# Binding an SRPBCC domain protein from Rothia

The site on this SRPBCC domain-containing protein from Rothia mixes aromatic rings, methionines and prolines with acidic and polar side chains. A binder has to cover the oily parts without burying a charge or hydrogen-bonding group that has no partner. All structures and outcomes here are computed, not measured.

Target sequence, possibly one domain of the protein: MAEAPPFKIEEVPAELVFEIEHTFKASAEQLFRAFTGKDLLVQWFGPEGWSVPAESAEVDPRVGGVWKFTMVNDDDPSMTSPSNAVFATLEPNKLIEGIETMPAADGEEPGYLYMRIEFKEEGDKTHLKITQGPLPTEYHEPGAQGWTSSFNKLQALVSEI

Starting binder: RRRFFSFLFLPFIFYYVAKNDPELGRKVADLYREWREEYGDDFDEEELQEAILEFIEEWKAEQ

Computed backbone of the complex, before any changes:
Amino acid sequence: MAEAPPFKIEEVPAELVFEIEHTFKASAEQLFRAFTGKDLLVQWFGPEGWSVPAESAEVDPRVGGVWKFTMVNDDDPSMTSPSNAVFATLEPNKLIEGIETMPAADGEEPGYLYMRIEFKEEGDKTHLKITQGPLPTEYHEPGAQGWTSSFNKLQALVSEI
Amino acid sequence: RRRFFSFLFLPFIFYYVAKNDPELGRKVADLYREWREEYGDDFDEEELQEAILEFIEEWKAEQ
Repeated sequence: MAEAPPFKIEEVPAELVFEIEHTFKASAEQLFRAFTGKDLLVQWFGPEGWSVPAESAEVDPRVGGVWKFTMVNDDDPSMTSPSNAVFATLEPNKLIEGIETMPAADGEEPGYLYMRIEFKEEGDKTHLKITQGPLPTEYHEPGAQGWTSSFNKLQALVSEI
Repeated sequence: RRRFFSFLFLPFIFYYVAKNDPELGRKVADLYREWREEYGDDFDEEELQEAILEFIEEWKAEQ
């Protein structure tokens, strides 16, 4: 059952809000496709050394649709991380919002991570901003480096389509 | 009580550690394998992420 989280991103304390920005030489449409199309997402998502097996991905880009996939370490396939989210907002080529749900034992509340992706196309480039929260501060530097690594793969991908 | 964990960020943690200190990266990977081996299908991935982050913080403080 898809439920709204018990909070909104605007209610998250500022220190638990992670932001990262990146400018791509690509159109907003190319980037939006890369986040919302299963066949593209599996080609770029994840930092260097991690891959997404195509069979692990289910991407239904509509409000309430699934947004799930598993990252697998290239050197040790036993190291896996299944991400399970749903799309909350979709504005073509402008905005994606999603909510990752981390399951809990029966009777306990699940954990939630809100994600917002904004695209602003300017000429032949697109500025992308990702906002995530609540995210403990220990994750912010790893998040910045991990996203940057993944963005390098994304830039390479969209340069070829 | 339960604040947060994210399966999305576990690979970012492993990548971050391996990139910044390959020796630490191997130790963190060994810790992951030891927990998987000891707990099998019953281990709690949130607890594992918390343990790895605590291990990293302790390691950094010793440098």

The binder has 63 residues, forming an N-terminal loop and three helices. Each variant is made from the running best and compared with it. Mutations are always in the binder, and the residues named as contacts or partners are always the target's.

## The target-facing side of helix 1

Variant 1 changes phenylalanine 9 to glutamine, proline 11 to histidine and arginine 33 to glutamate. The binder's Phe9 lies against Leu113, Gln132, Leu135, Tyr139 and Gly143, its Pro11 against Pro47, Trp50, Met71 and Ser81, and its Arg33 forms a salt bridge with Asp76. Computed binding goes down sharply, and the model finds no reliable placement. Polar groups on oily surfaces and an acid facing an acid could each contribute.

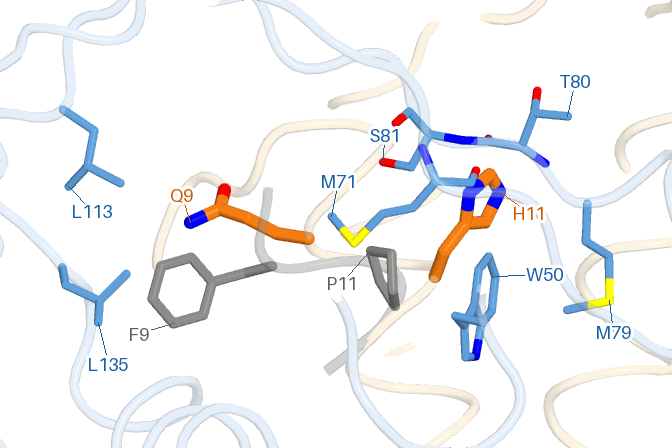
Phenylalanine 9 to glutamine and proline 11 to histidine, overlaid on the earlier pose near the target's Trp50, Met71 and Leu113, with old side chains gray, new ones orange and target residues blue. Throughout, dashed lines are the polar contacts of just the one model drawn; the text goes by what most predictions agree on, which may be fewer bonds.

Variant 2 changes proline 11 to threonine and tyrosine 15 to phenylalanine. The proline sits by Trp50 and Met71, and the tyrosine covers Pro47, Glu48, Gln145, Gly146 and Ser149. Computed binding is about level, so the starting design stays. The binder's Thr11 keeps much of the packing and hydrogen-bonds to Ser81, while its Phe15 misses only Glu48. Similar sizes probably make both swaps tolerable here.

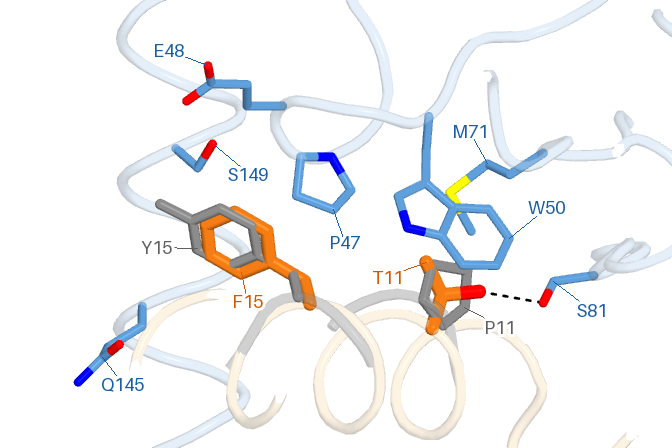
Tyrosine 15 to phenylalanine and proline 11 to threonine, with the target's Pro47, Glu48, Trp50 and Ser81.

Variant 3 changes leucine 8 to glutamine and asparagine 20 to arginine. The leucine touches Phe45 and Phe69 and makes a backbone hydrogen bond to Glu100; the asparagine bonds to Gln145. By the model, the variant is about as likely to bind, and it is not kept. The binder's Gln8 only grazes Met71, Gln132 and Trp147, while its Arg20 preserves the Gln145 bond. The leucine's original contacts appear dispensable in this pose.

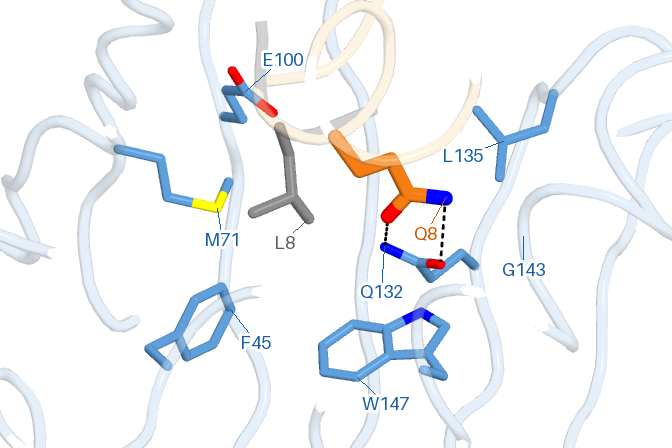
Leucine 8 to glutamine, near the target's Phe45, Met71, Gln132 and Trp147.

Variant 4 changes phenylalanine 9, which rests on Leu113, Leu135 and Tyr139, to serine, and proline 11, beside Trp50 and Met71, to arginine. The pair is predicted to destabilize the complex severely, leaving no trustworthy pose. Serine cannot fill a ring's space, and arginine brings bulk and charge where the compact threonine is tolerated; either could be responsible.

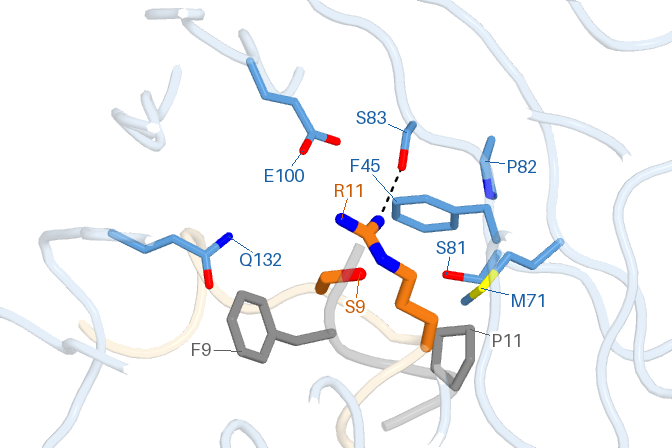
Proline 11 to arginine and phenylalanine 9 to serine, with the target's Phe45, Met71, Ser81 and Glu100.

Variant 5 changes tyrosine 15 to glutamine, tyrosine 16 to leucine and asparagine 20 to serine. The first ring spans Pro47 to Ser149, the second lies on Pro142 and Gln145 and hydrogen-bonds to Glu141, and the asparagine bonds to Gln145. Computed binding goes down, with no dependable pose. Losing both rings and shortening a hydrogen-bonding side chain plausibly loosens the hold on this target helix.

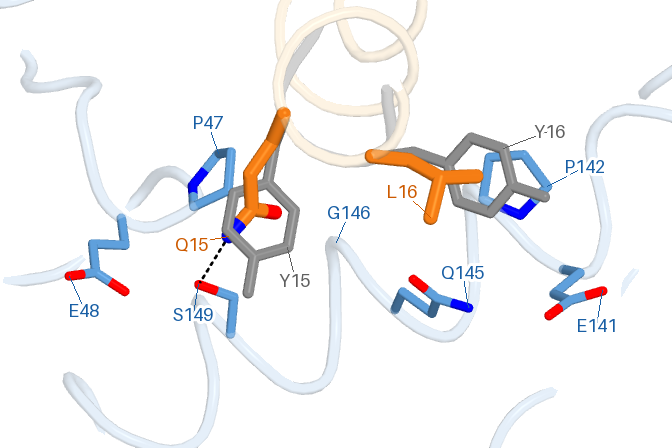
Tyrosine 15 to glutamine and tyrosine 16 to leucine, beside the target's Pro47, Glu141, Pro142 and Gln145.

Variant 6 changes phenylalanine 4 to tyrosine, phenylalanine 12 to alanine and isoleucine 13 to valine. The binder's Phe4 touches Leu113, Leu135, Pro136 and Tyr139, its Phe12 meets Pro47, Gly146 and Trp147, and its Ile13 meets Tyr139. The model rates this variant less likely to bind. The new tyrosine retains only Pro136, and the two smaller side chains hardly reach the target, suggesting a loss of nonpolar packing.

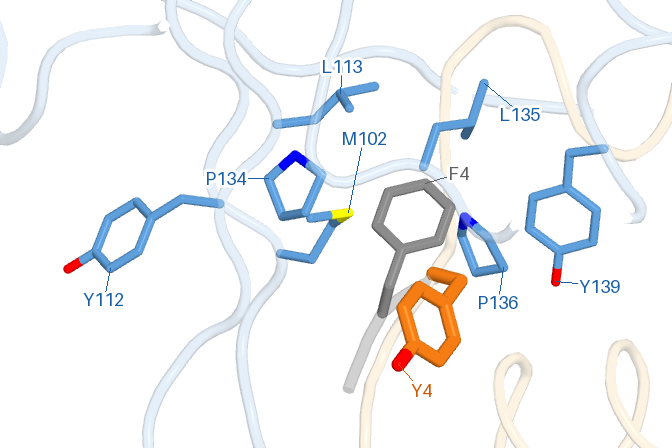
Phenylalanine 4 to tyrosine, among the target's Leu113, Leu135, Pro136 and Tyr139.

## The flanks at Met79 and Tyr139

Variant 7 changes serine 6 to proline, isoleucine 13 to leucine and alanine 29 to phenylalanine. The serine hydrogen-bonds to Glu100, the isoleucine touches Tyr139, and the alanine has no lasting contact. The set is predicted to stabilize the complex and becomes the running best. In a shifted pose, the binder's Pro6 bonds through its backbone to Ser81, its Leu13 adds Pro142, and its Phe29 reaches Met79. Proline suits the start of a helix, and rings pack well on methionine, but no mutation can be credited alone.

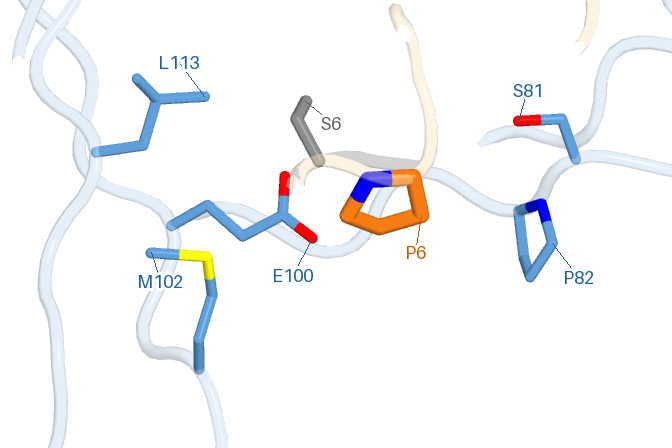
Serine 6 to proline, with the target's Ser81, Pro82, Glu100 and Met102.

Variant 8 changes phenylalanine 14, which lies on Trp50 and Met79, to leucine, and glutamine 49, which touches and hydrogen-bonds to Tyr139, to asparagine. Computed binding drops. The leucine keeps Trp50 but loses Met79, and the asparagine makes no stable contact. Both replacements probably lack the reach.

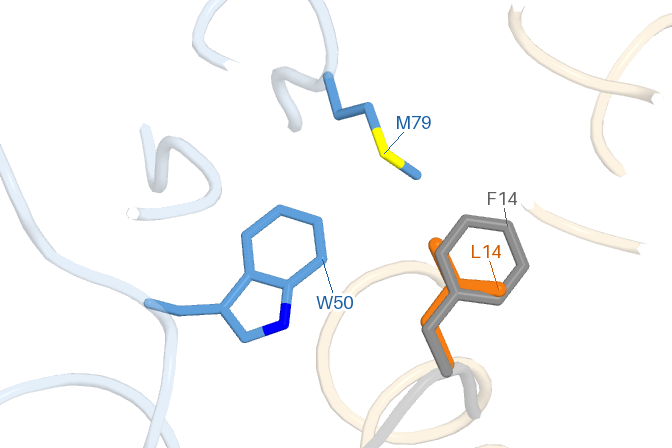
Phenylalanine 14 to leucine, next to the target's Trp50 and Met79.

## The N-terminal loop and the start of helix 1

Variant 9 changes phenylalanine 5 to methionine and leucine 53 to isoleucine. In the running best, the ring covers Leu113, Leu135 and Pro136, and the leucine touches Tyr139. This variant is less likely to bind, by the model. The pose moves, and the binder's Met5 only brushes Met102, while its Ile53 holds Tyr139 and adds Glu138. The vacated nonpolar patch is the likelier cost.

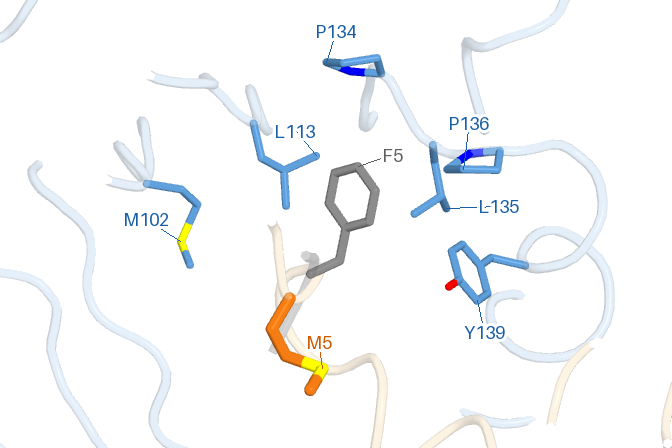
Phenylalanine 5 to methionine, with the target's Met102, Leu113, Leu135 and Pro136.

Variant 10 changes the same residues, with the same initial contacts: phenylalanine 5 to serine and leucine 53 to phenylalanine. The predicted effect is to destabilize the complex. The serine touches Met102 alone, and the new ring lies on Glu138 and Tyr139. Extra bulk at binder position 53 apparently does not make up for leaving the Leu135 patch.

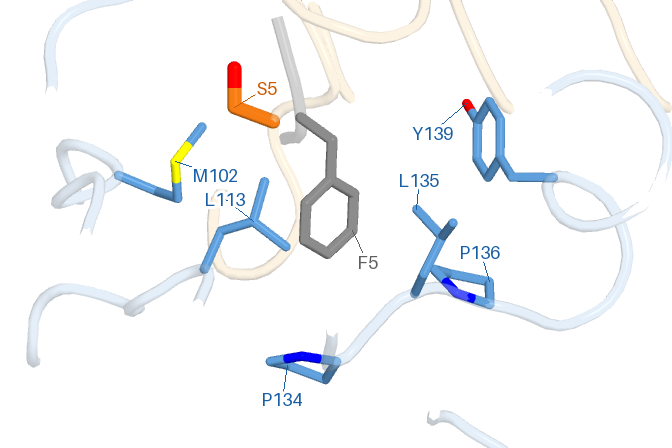
Phenylalanine 5 to serine, near the target's Met102, Leu113, Leu135 and Pro136.

Variant 11 changes arginine 3, which lies on Met102, to methionine, and phenylalanine 7, which touches Met71 and Ser83, to methionine. Computed binding goes up, and this becomes the running best, retaining the mutations of variant 7. The binder's Met3 covers Met102 and Gly111, its Met7 reaches Phe45, Met71 and Trp147, and its Phe4 and Pro6 gain Pro103. A flexible chain may fit among the target's rings better than a rigid one, and an uncharged residue may suit Met102, though the two effects are not separated.

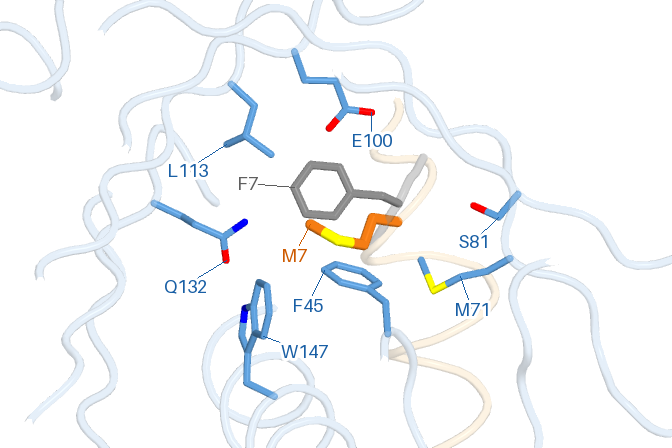
Phenylalanine 7 to methionine, with the target's Phe45, Met71 and Trp147.

## The Trp50 and Met79 edge and the supporting helices

Variant 12 changes leucine 10, now on Trp50 and Met79, to valine, and glutamate 45, which has no persistent contact, to tyrosine. The model finds it less likely to bind. The valine touches Ser81 instead, and the tyrosine meets Pro82 and bonds to the Thr80 backbone. The pose shifts and the binder's Met3 loses Met102 and Gly111, so the new contacts seem to cost more than they return.

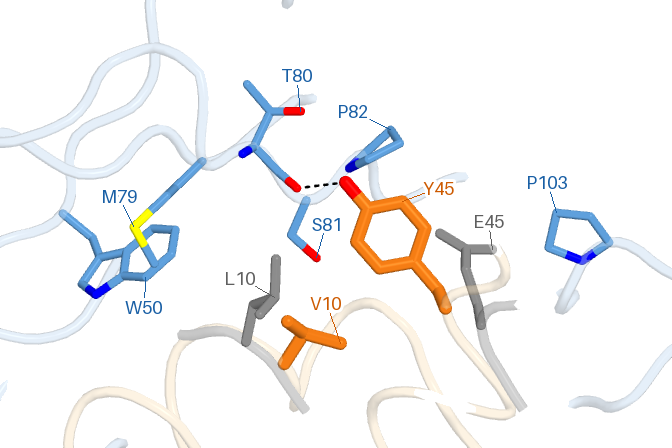
Leucine 10 to valine and glutamate 45 to tyrosine, with the target's Trp50, Met79, Thr80 and Pro82.

Variant 13 changes phenylalanine 9 to alanine, arginine 36 to isoleucine and glutamine 49 to asparagine. By now the ring only skims Tyr139 and the arginine only skims Ser78, while the glutamine hydrogen-bonds to Tyr139. Computed binding falls steeply. The replacements make little or no contact, and the binder's loop slips from Met102, Gly111 and Pro103. The lost hydrogen bond echoes variant 8, and the ring may also support the binder's own fold.

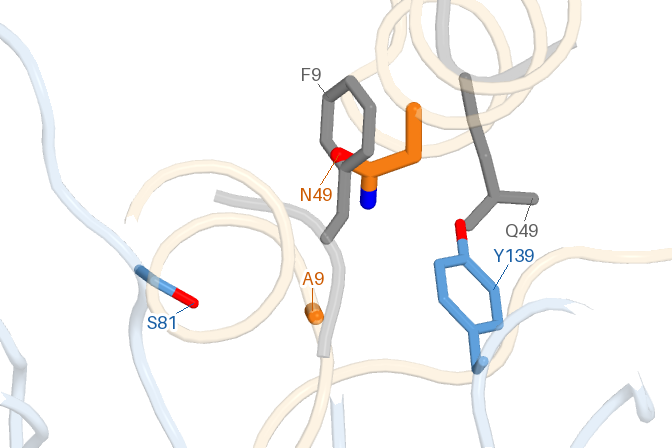
Glutamine 49 to asparagine and phenylalanine 9 to alanine, with the target's Ser81 and Tyr139.

Variant 14 changes phenylalanine 5 to tyrosine, leucine 10 to histidine and phenylalanine 29 to methionine. The binder's Phe5 spans Met102, Leu113, Leu135, Pro136 and Tyr139, its Leu10 touches Trp50 and Met79, and its Phe29 touches Met79. Together they are predicted to destabilize the complex greatly. The tyrosine keeps only Leu113, the histidine scarcely meets Ser81, and the methionine stays on Met79. Polar groups on two oily patches are a plausible cause.

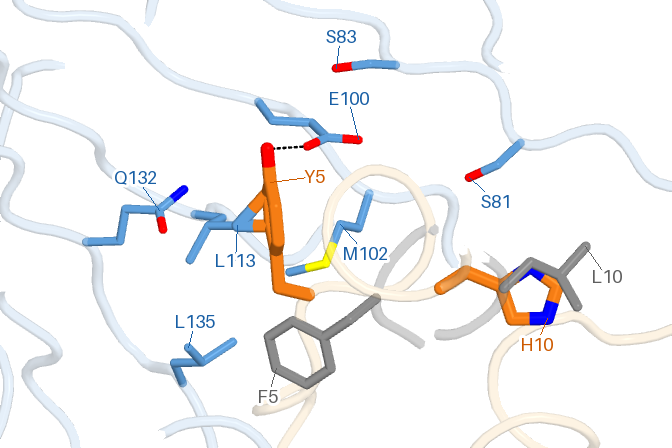
Phenylalanine 5 to tyrosine and leucine 10 to histidine, near the target's Ser81, Met102, Leu113 and Leu135.

Variant 15 changes leucine 10 to threonine, phenylalanine 29 to alanine and tyrosine 32 to valine. All three original residues touch Met79, and the leucine also meets Trp50. By the model, the variant is far less likely to bind. The pose shifts, and of the three only the valine still reaches Met79. Shrinking the whole cluster probably leaves that methionine poorly covered.

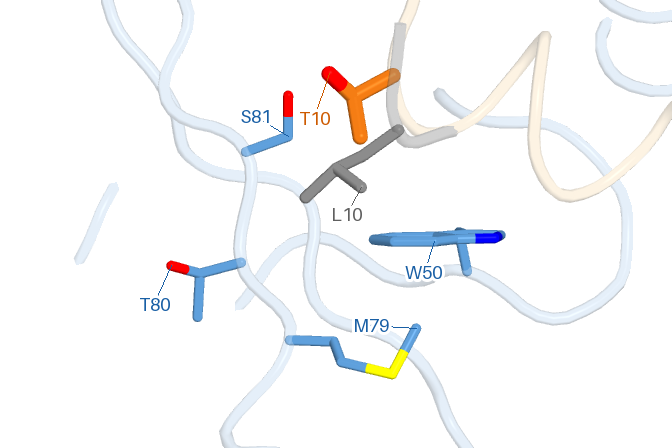
Leucine 10 to threonine, beside the target's Trp50, Met79 and Ser81.

Variant 16 changes tyrosine 15, lying across Pro47, Glu48, Gln145, Gly146 and Ser149, to phenylalanine, and arginine 33, paired with Asp76, to lysine. Computed binding goes down a long way. Both replacements keep their partners, so local contacts do not explain the result. The pose does shift, taking the binder's Met3 from Met102 and Gly111 to Pro136.

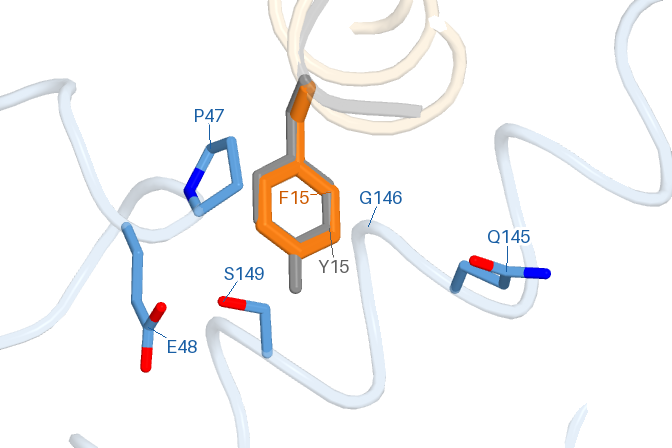
Tyrosine 15 to phenylalanine, with the target's Pro47, Glu48, Gln145 and Ser149.

Variant 17 changes glutamate 45 to tyrosine and glutamate 46 to arginine. The first has no regular partner, and the second lightly touches Pro103. The prediction is a strongly destabilized complex. The tyrosine grazes Thr80 and Pro82, and the arginine bonds to the Pro103 backbone. In the altered pose the binder's Phe4 loses Pro103 and its Met3 loses Met102, so the additions may displace the loop.

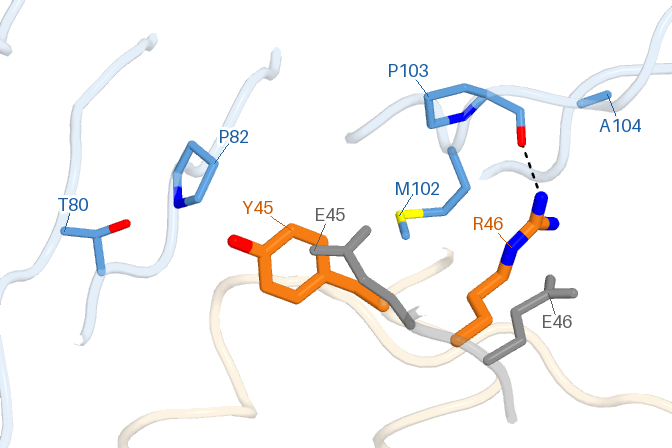
Glutamate 46 to arginine and glutamate 45 to tyrosine, near the target's Thr80, Pro82 and Pro103.

Variant 18 changes proline 11 to threonine, tyrosine 32 to methionine and arginine 33 to lysine. The proline rests on Pro47, Trp50, Met71 and Ser81, the tyrosine on Met79, and the arginine pairs with Asp76. The model makes this variant much less likely to bind. The threonine behaves as in variant 2, but the pose moves, the methionine leaves Met79, and the lysine trades Asp76 for the Ser78 backbone. This casts suspicion on the helix 2 mutations, particularly the lysine shared with variant 16.

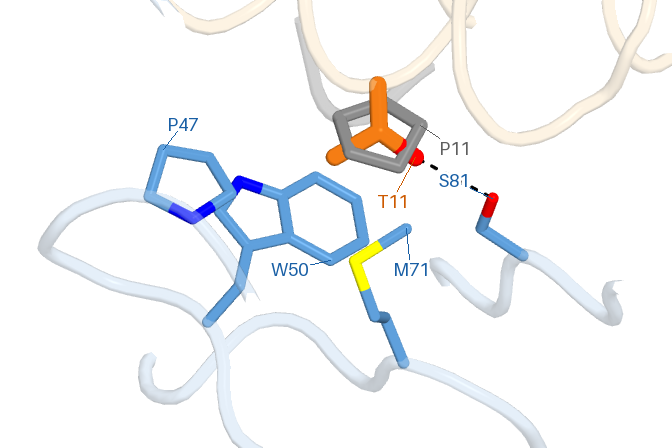
Proline 11 to threonine, among the target's Pro47, Trp50, Met71 and Ser81.

Variant 19 changes phenylalanine 5, spread over Met102, Leu113, Leu135, Pro136 and Tyr139, to valine, and arginine 36, in faint contact with Ser78, to isoleucine. Computed binding plunges. The valine keeps only Tyr139, the isoleucine has no firm contact, and the binder's Met3 and Phe4 lose their partners as the pose shifts. Valine is probably too small to bridge the patch.

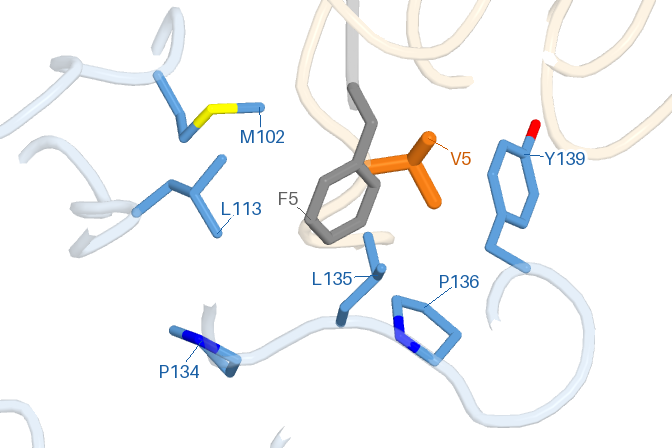
Phenylalanine 5 to valine, with the target's Met102, Leu113, Leu135, Pro136 and Tyr139.

## The whole interface

The overall best is variant 11. It carries arginine 3 to methionine, serine 6 to proline, phenylalanine 7 to methionine, isoleucine 13 to leucine and alanine 29 to phenylalanine. By the model, it is far more likely to bind than the start, and its interface is predicted with confidence.

Final binder: RRMFFPMLFLPFLFYYVAKNDPELGRKVFDLYREWREEYGDDFDEEELQEAILEFIEEWKAEQ

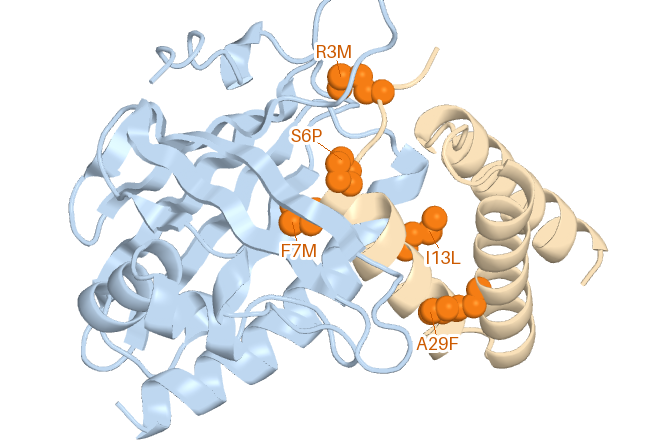
The final complex, with the target pale blue, the binder pale orange and side chains that differ from the start as orange spheres.

The predictions favor a largely nonpolar loop and first helix, though mutations come in groups and single preferences remain inferences. The binder's Met3 and Phe4 cover the target's Met102 and Pro103, and its Phe5 bridges Leu113, Leu135, Pro136 and Tyr139; every variant replacing that ring lowers computed binding. Along helix 1, the model favors Pro6, a flexible Met7 against the target's Phe45, Met71 and Trp147, a compact residue at position 11, Leu13, and rings at positions 12, 15 and 16. The target's Met79 is best covered by large hydrophobic side chains at binder positions 10, 14, 29 and 32.

At the rim, the predictions favor the binder's Arg33 against Asp76, its Gln49 against Tyr139, and a hydrogen bond from position 20 to Gln145. They disfavor shrinking the packing residues, putting polar groups at positions 5, 9 and 10, and adding helix 3 contacts at the expense of the loop's hold on the target's Met102 and Pro103.